Biochemist: The binder covers a largely helical surface, greasy with charged edges, on an RNA polymerase sigma factor 70 region 4 type 2 domain-containing protein.

The target sequence is: MAEATHLATAAGDKDPRVGLRAVAALRKLLEQLEAVQVRSARVDGWSWQEIADELGVSKQAVHKKYGRR

The starting minibinder, 79 residues long, is: MTELQAIRAARKITDVVTEEFEKARSNGSVNKELLRELRSYMSALVSAVSNNPDFSPEFKEIISQVFKELSKIVDKLLE

Backbone model:
Amino acid sequence: MAEATHLATAAGDKDPRVGLRAVAALRKLLEQLEAVQVRSARVDGWSWQEIADELGVSKQAVHKKYGRR
Amino acid sequence: MTELQAIRAARKITDVVTEEFEKARSNGSVNKELLRELRSYMSALVSAVSNNPDFSPEFKEIISQVFKELSKIVDKLLE
Repeated sequence: MAEATHLATAAGDKDPRVGLRAVAALRKLLEQLEAVQVRSARVDGWSWQEIADELGVSKQAVHKKYGRR
Repeated sequence: MTELQAIRAARKITDVVTEEFEKARSNGSVNKELLRELRSYMSALVSAVSNNPDFSPEFKEIISQVFKELSKIVDKLLE
């Protein structure tokens, strides 16, 4: 009884929320930076295919994510 | 290397770090050899970004900060 609770507490003692929040913040920053650079490339005349090649994703993924702009 | 390629690299590294963090959380096990390789790779990327005259100073600062923070997370996973 107390041992199971103690083990569960010890297993959760490293708070994963700090690490996951840090990664989520980095993902959001990268997503914002990507949007700026994709817009800049479009202004410079890049095709969706050229942008997709540089990002290493499909043209469909780029067009779906940014094509409404 | 273009700015979009640097962003691509940062995203891929973030995905790997996220996956390793999730494994550490769920079973306490991480691929330490992979994390050490990743740390070396990030160090090389920071150097490449810093030395690229075609990148704006603002981009260099932001992307280097991203790699710096990722390195801190990797170092913690390796402890």

How do they meet?

Structural biologist: The binder's helix 1 runs from the target's E54 and L55, past R27, to P16. Its helix 3 lies against target L26, L29, L30 and L33. All structures here come from a model, and all binding effects are computed from them, not measured. Each trial is compared with the baseline, the best design so far.

Biochemist: What does K76N do to the binder?

Structural biologist: K76, in helix 3, has no steady partner on the target. With asparagine, predicted binding is improved, and this becomes the baseline. N76 only grazes target A11, G12 and D13. Binder I73 gains contact with target V23, while binder R25 leaves target P16. These small shifts don't clearly explain the gain.

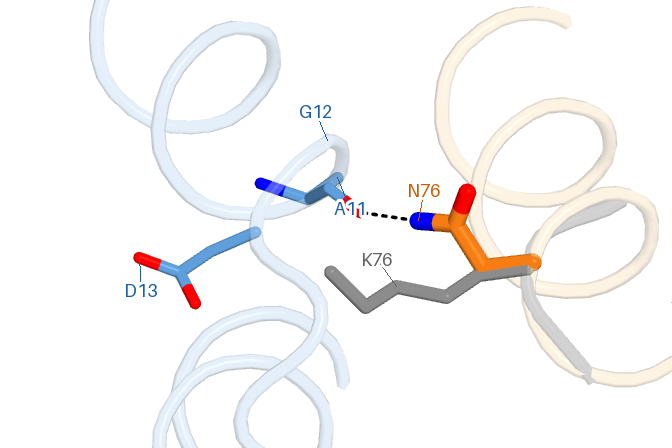
K76N near target A11, G12 and D13, with the old side chain gray, the new one orange and target residues blue. Here and below, any dashes link polar atoms that lie close in one sampled model; only those that persist from model to model count as bonds in the text.

Biochemist: And I7S, in helix 1?

Structural biologist: I7 rests against target L33, E34 and Q37. The variant is far less likely to bind, by the model, and cannot be placed with confidence. Serine is probably too small and polar to replace that hydrophobic packing, so isoleucine stays.

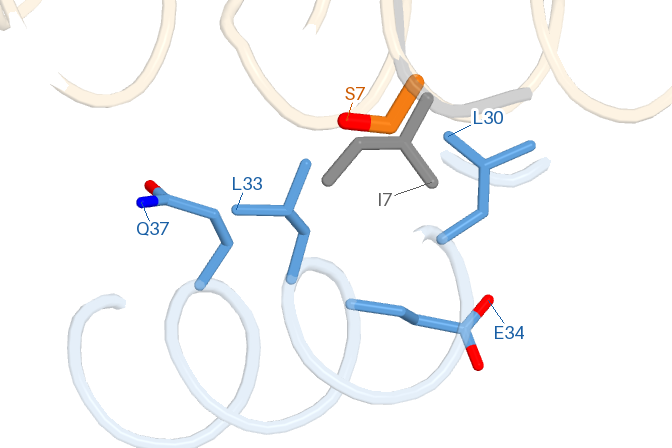
I7S overlaid on the baseline pose, beside target L30, L33, E34 and Q37.

Biochemist: What about L4V, a turn earlier?

Structural biologist: L4 sits among target Q37, I51, E54 and L55. Valine brings a large predicted loss and is dropped. There is no reliable pose to inspect, but a shorter side chain, branched close to the backbone, may fail to reach where leucine does.

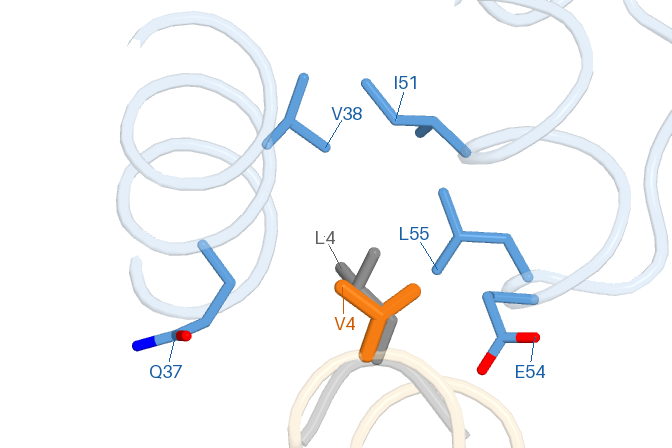
L4V overlaid on the baseline pose, among target Q37, V38, I51, E54 and L55.

Biochemist: How do E3P and T18E fare together?

Structural biologist: In helix 1, E3 touches target Q37, and T18 hydrogen-bonds to target R27. The pair makes a better predicted binder, and both are kept. P3 still touches Q37, while E18 forms a salt bridge with R27 and meets target V23. Binder E22 picks up target L20, though binder I73 loses contacts. The charge pairing may help, and proline often suits a helix's start, but the trial doesn't separate their effects.

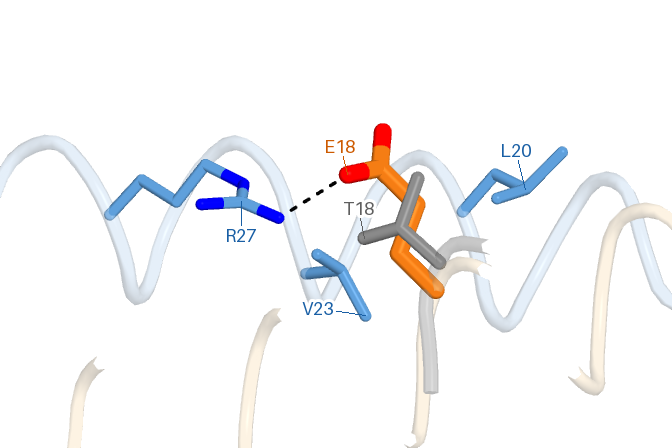
T18E with target L20, V23 and R27.

Biochemist: What happens with T14K?

Structural biologist: T14, midway along helix 1, leans on target R27. Predicted affinity is much lower with lysine, so threonine remains. K14 reaches target V23 and R27, but puts its positive charge beside the arginine's, and binder D15 loses its salt bridge to R27. Repulsion is the likely cause.

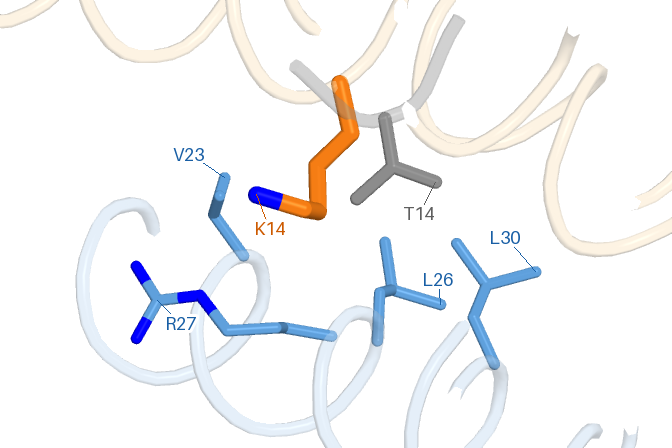
T14K with target V23, L26, R27 and L30.

Biochemist: And next door, D15S?

Structural biologist: D15 makes that salt bridge with target R27. Predicted binding is reduced, and the baseline stands. S15 offers R27 a hydrogen bond instead, and a short, neutral hydroxyl side chain may be a weaker partner for it.

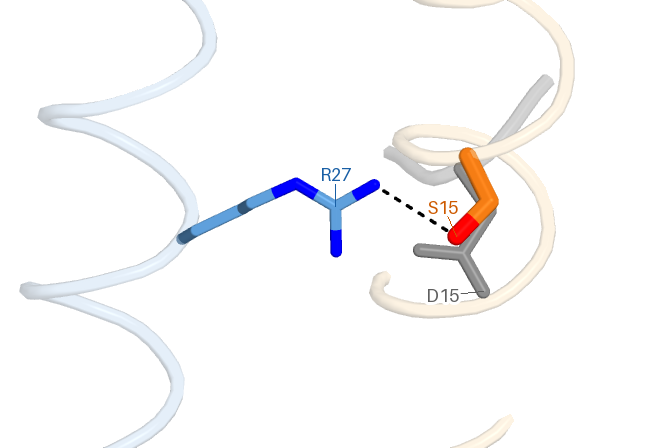
D15S beside target R27.

Biochemist: What comes of Q5D with E18L?

Structural biologist: Binder Q5 lies against target E54 and hydrogen-bonds to it, while E18 contacts target V23 and pairs with R27. This is a far poorer predicted binder, and neither substitution is kept. No dependable pose emerges. Aspartate could repel E54, and leucine cannot form a salt bridge, so either or both may be responsible.

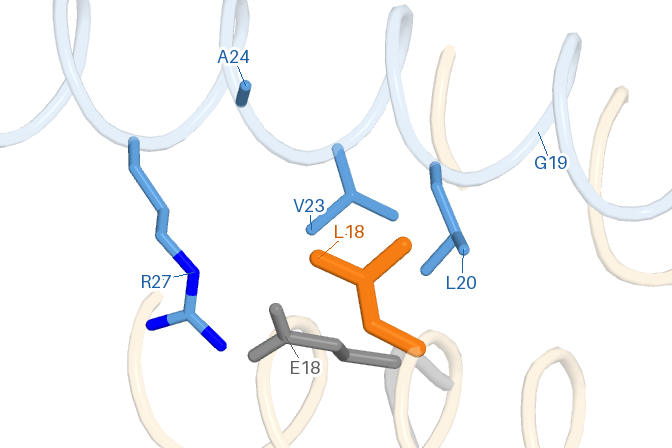
E18L overlaid on the baseline pose, near target G19, L20, V23, A24 and R27.

Biochemist: And L4Q with R11P?

Structural biologist: L4 occupies its site by target I51 and L55. Binder R11 forms a salt bridge with target E34, though it also lies near the positive target K65. The predicted loss is large, so both are discarded. The model finds no convincing placement. Glutamine brings a polar group to a greasy site, and proline removes the bridge and probably disrupts helix 1, but their shares are unknown.

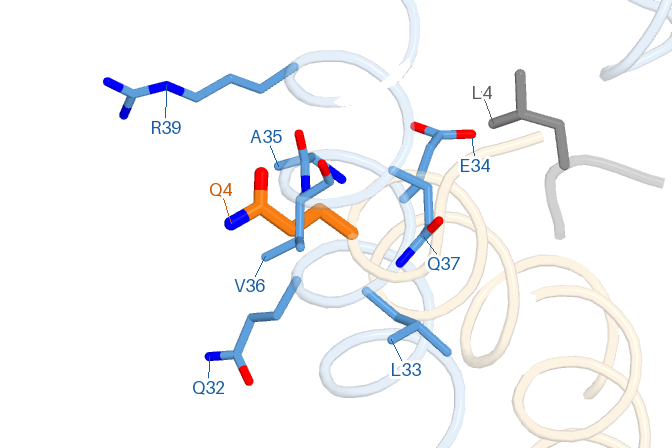
L4Q overlaid on the baseline pose, with target residues including L33, E34 and Q37.

Biochemist: What about A24L and E79S?

Structural biologist: A24, late in helix 1, makes no steady contact, and E79, the binder's last residue, just brushes target K14. Together they give a predicted gain and join the baseline. L24 reaches target P16, and S79 makes a backbone hydrogen bond with K14. Binder E18 shifts from target V23 to L20. Leucine against a proline ring plausibly extends the hydrophobic interface, but either substitution could account for the gain.

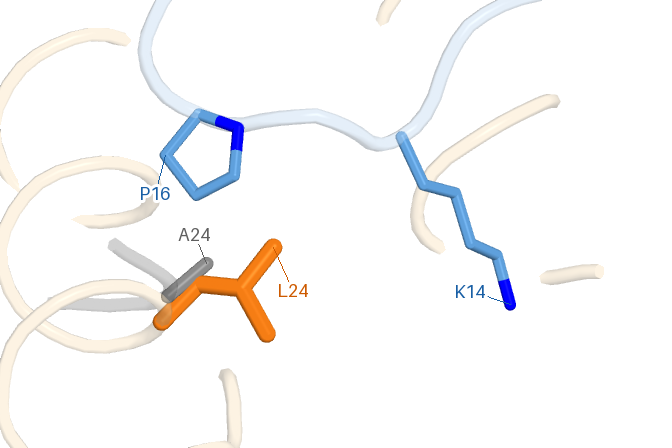
A24L with target K14 and P16.

Biochemist: How does L4V behave on this baseline?

Structural biologist: L4 still contacts target Q37, I51, E54 and L55. Predicted affinity is again much lower, and leucine stays. This time there is a pose: V4 keeps E54 and L55 but loses Q37 and I51. That supports the idea that this site needs reach as well as hydrophobicity.

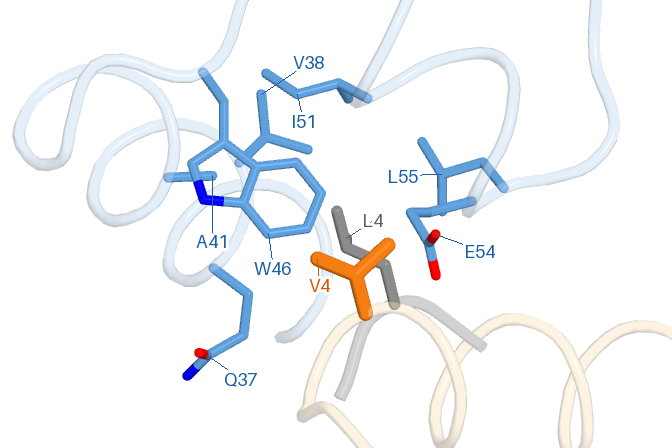
L4V with target Q37, I51, E54, L55 and their neighbours.

Biochemist: Over in helix 3, what does I63K do?

Structural biologist: I63 lies against target L33. By the model, the lysine variant is less likely to bind, and it is set aside. K63 finds no steady partner, binder F59 loses L33, and binder I62 loses target L29. A charge here seems to loosen the surrounding hydrophobic cluster.

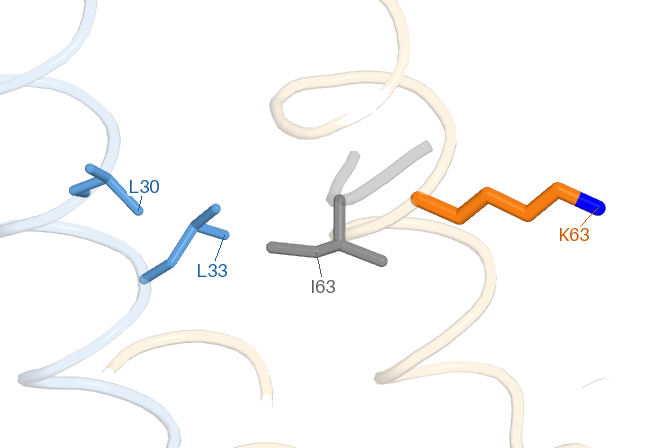
I63K near target L30 and L33.

Biochemist: And F21L?

Structural biologist: F21, in helix 1, covers target P16, G19, L20 and V23. Predicted affinity is higher with leucine, which is carried forward. L21 keeps all but V23, which binder E18 now contacts in place of L20. Binder T14 regains target R27, and binder E22 regains target L20. The smaller side chain may let the helix settle better, although those contacts also return with I63K, so they cannot be the whole explanation.

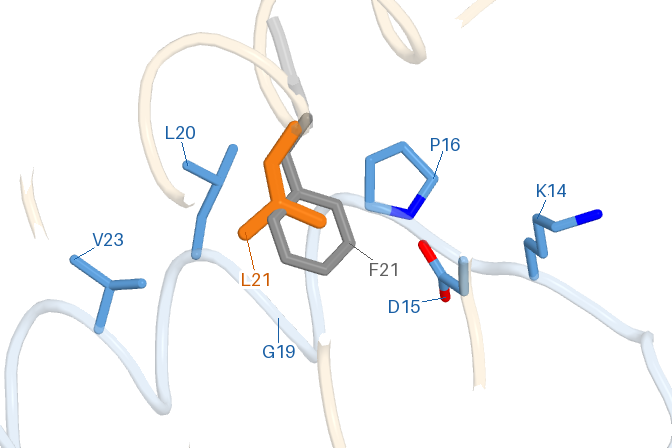
F21L with target residues including P16, G19, L20 and V23.

Biochemist: What does D15N show?

Structural biologist: Binder D15 is still paired with target R27. Predicted binding is essentially unchanged, and the baseline keeps aspartate. N15 hydrogen-bonds to R27. Serine does that too, yet gives a predicted loss, so the side chain's length and shape may matter more here than its charge.

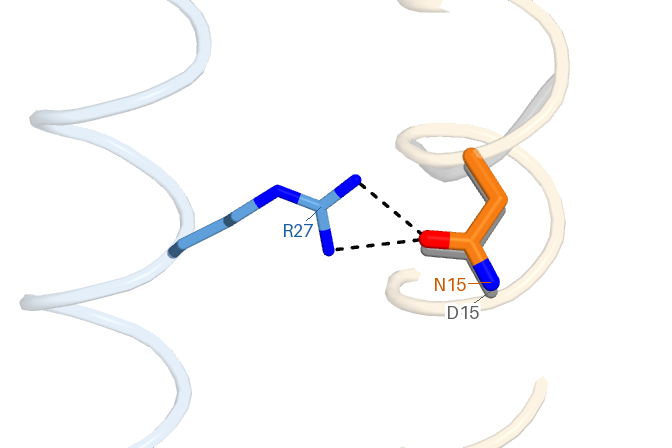
D15N beside target R27.

Biochemist: And N76K, restoring the starting residue?

Structural biologist: N76 now lightly touches target D13 and K14. Predicted affinity is about the same, and asparagine stays. K76 rests against D13. The earlier advantage of asparagine doesn't reappear, which suggests that this peripheral position's effect depends on the rest of the binder.

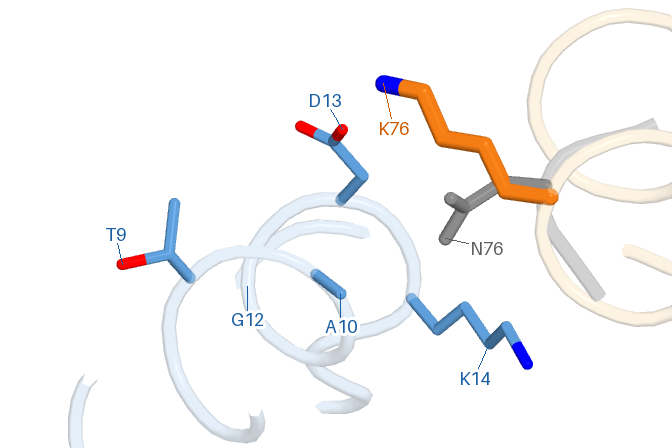
N76K near target T9, A10, G12, D13 and K14.

Biochemist: How about R8T with E22K?

Structural biologist: Both are in helix 1, where R8 lies across target L55 and G56, and E22 touches target L20. The result is a poorer predicted binder, so neither is adopted. T8 hydrogen-bonds to the backbone of target E54, K22 scarcely reaches L20, and binder L4 loses target I51. The lost packing may outweigh the new bond, though neither substitution can be singled out.

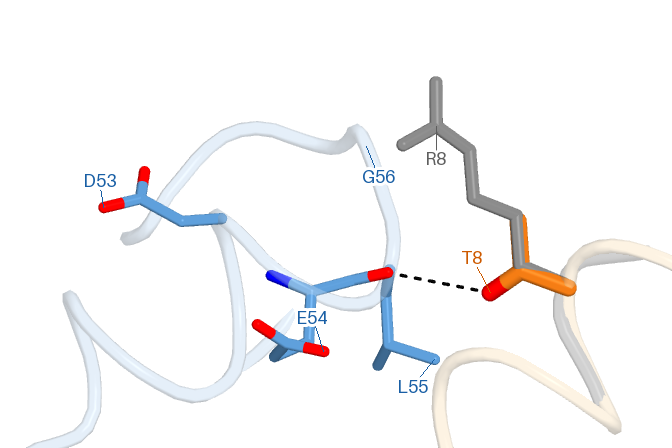
R8T with target D53, E54, L55 and G56.

Biochemist: What does L4S do?

Structural biologist: L4 spans target Q37, I51, E54 and L55. With serine, predicted binding is greatly reduced, and the baseline holds. S4 contacts only E54, forming a hydrogen bond, while binder Q5 loses E54 and binder I7 loses Q37. New polar contacts, from binder R8 to the backbone of target L55 and binder R11 to target E31, apparently cannot make up for the missing hydrophobic bulk.

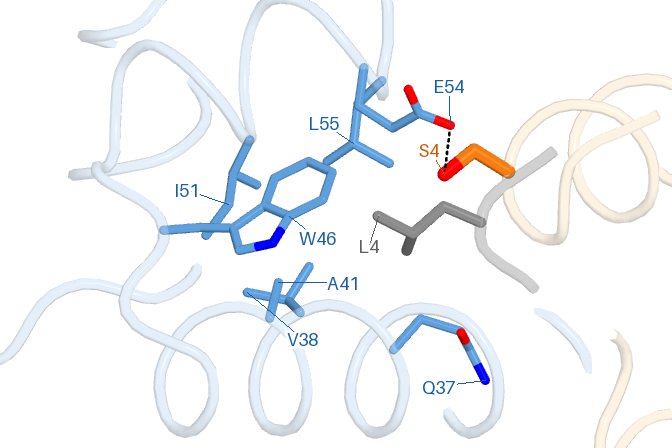
L4S with target Q37, I51, E54, L55 and their neighbours.

Biochemist: Which design is best overall?

Structural biologist: The one carrying E3P, T18E, F21L, A24L, K76N and E79S. It is a far better predicted binder than the start, with a confidently modelled interface.

Its sequence is: MTPLQAIRAARKITDVVEEELEKLRSNGSVNKELLRELRSYMSALVSAVSNNPDFSPEFKEIISQVFKELSKIVDNLLS

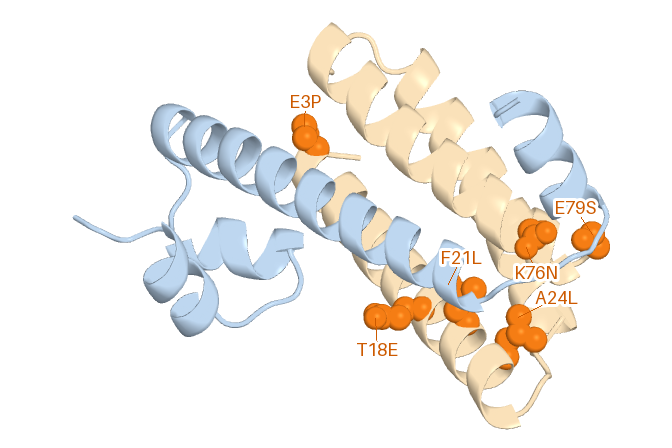
The final complex, with the target pale blue, the binder pale orange and side chains that differ from the start as orange spheres.

Biochemist: So what does this target want from a binder?

Structural biologist: The predictions favor hydrophobic anchors early in helix 1: leucine at position 4, long enough to reach target Q37 and I51, and isoleucine at 7, against target L33. In helix 3, they favor keeping I63 hydrophobic, within the nonpolar face that covers the target's leucines.

Around target R27, they favor acidic or neutral polar partners: threonine at binder position 14, aspartate or asparagine at 15, and glutamate at 18. Near target P16, they favor leucine over phenylalanine at 21, and perhaps leucine at 24. The support for binder P3, E18, L24 and S79 comes only from paired substitutions, as does that for keeping Q5, R8, R11 and E22.

They disfavor shrinking the anchors or making them polar, placing lysine beside target R27 or at binder position 63, and possibly putting proline in the middle of helix 1. In these models, a new hydrogen bond is a poor trade for lost hydrophobic packing.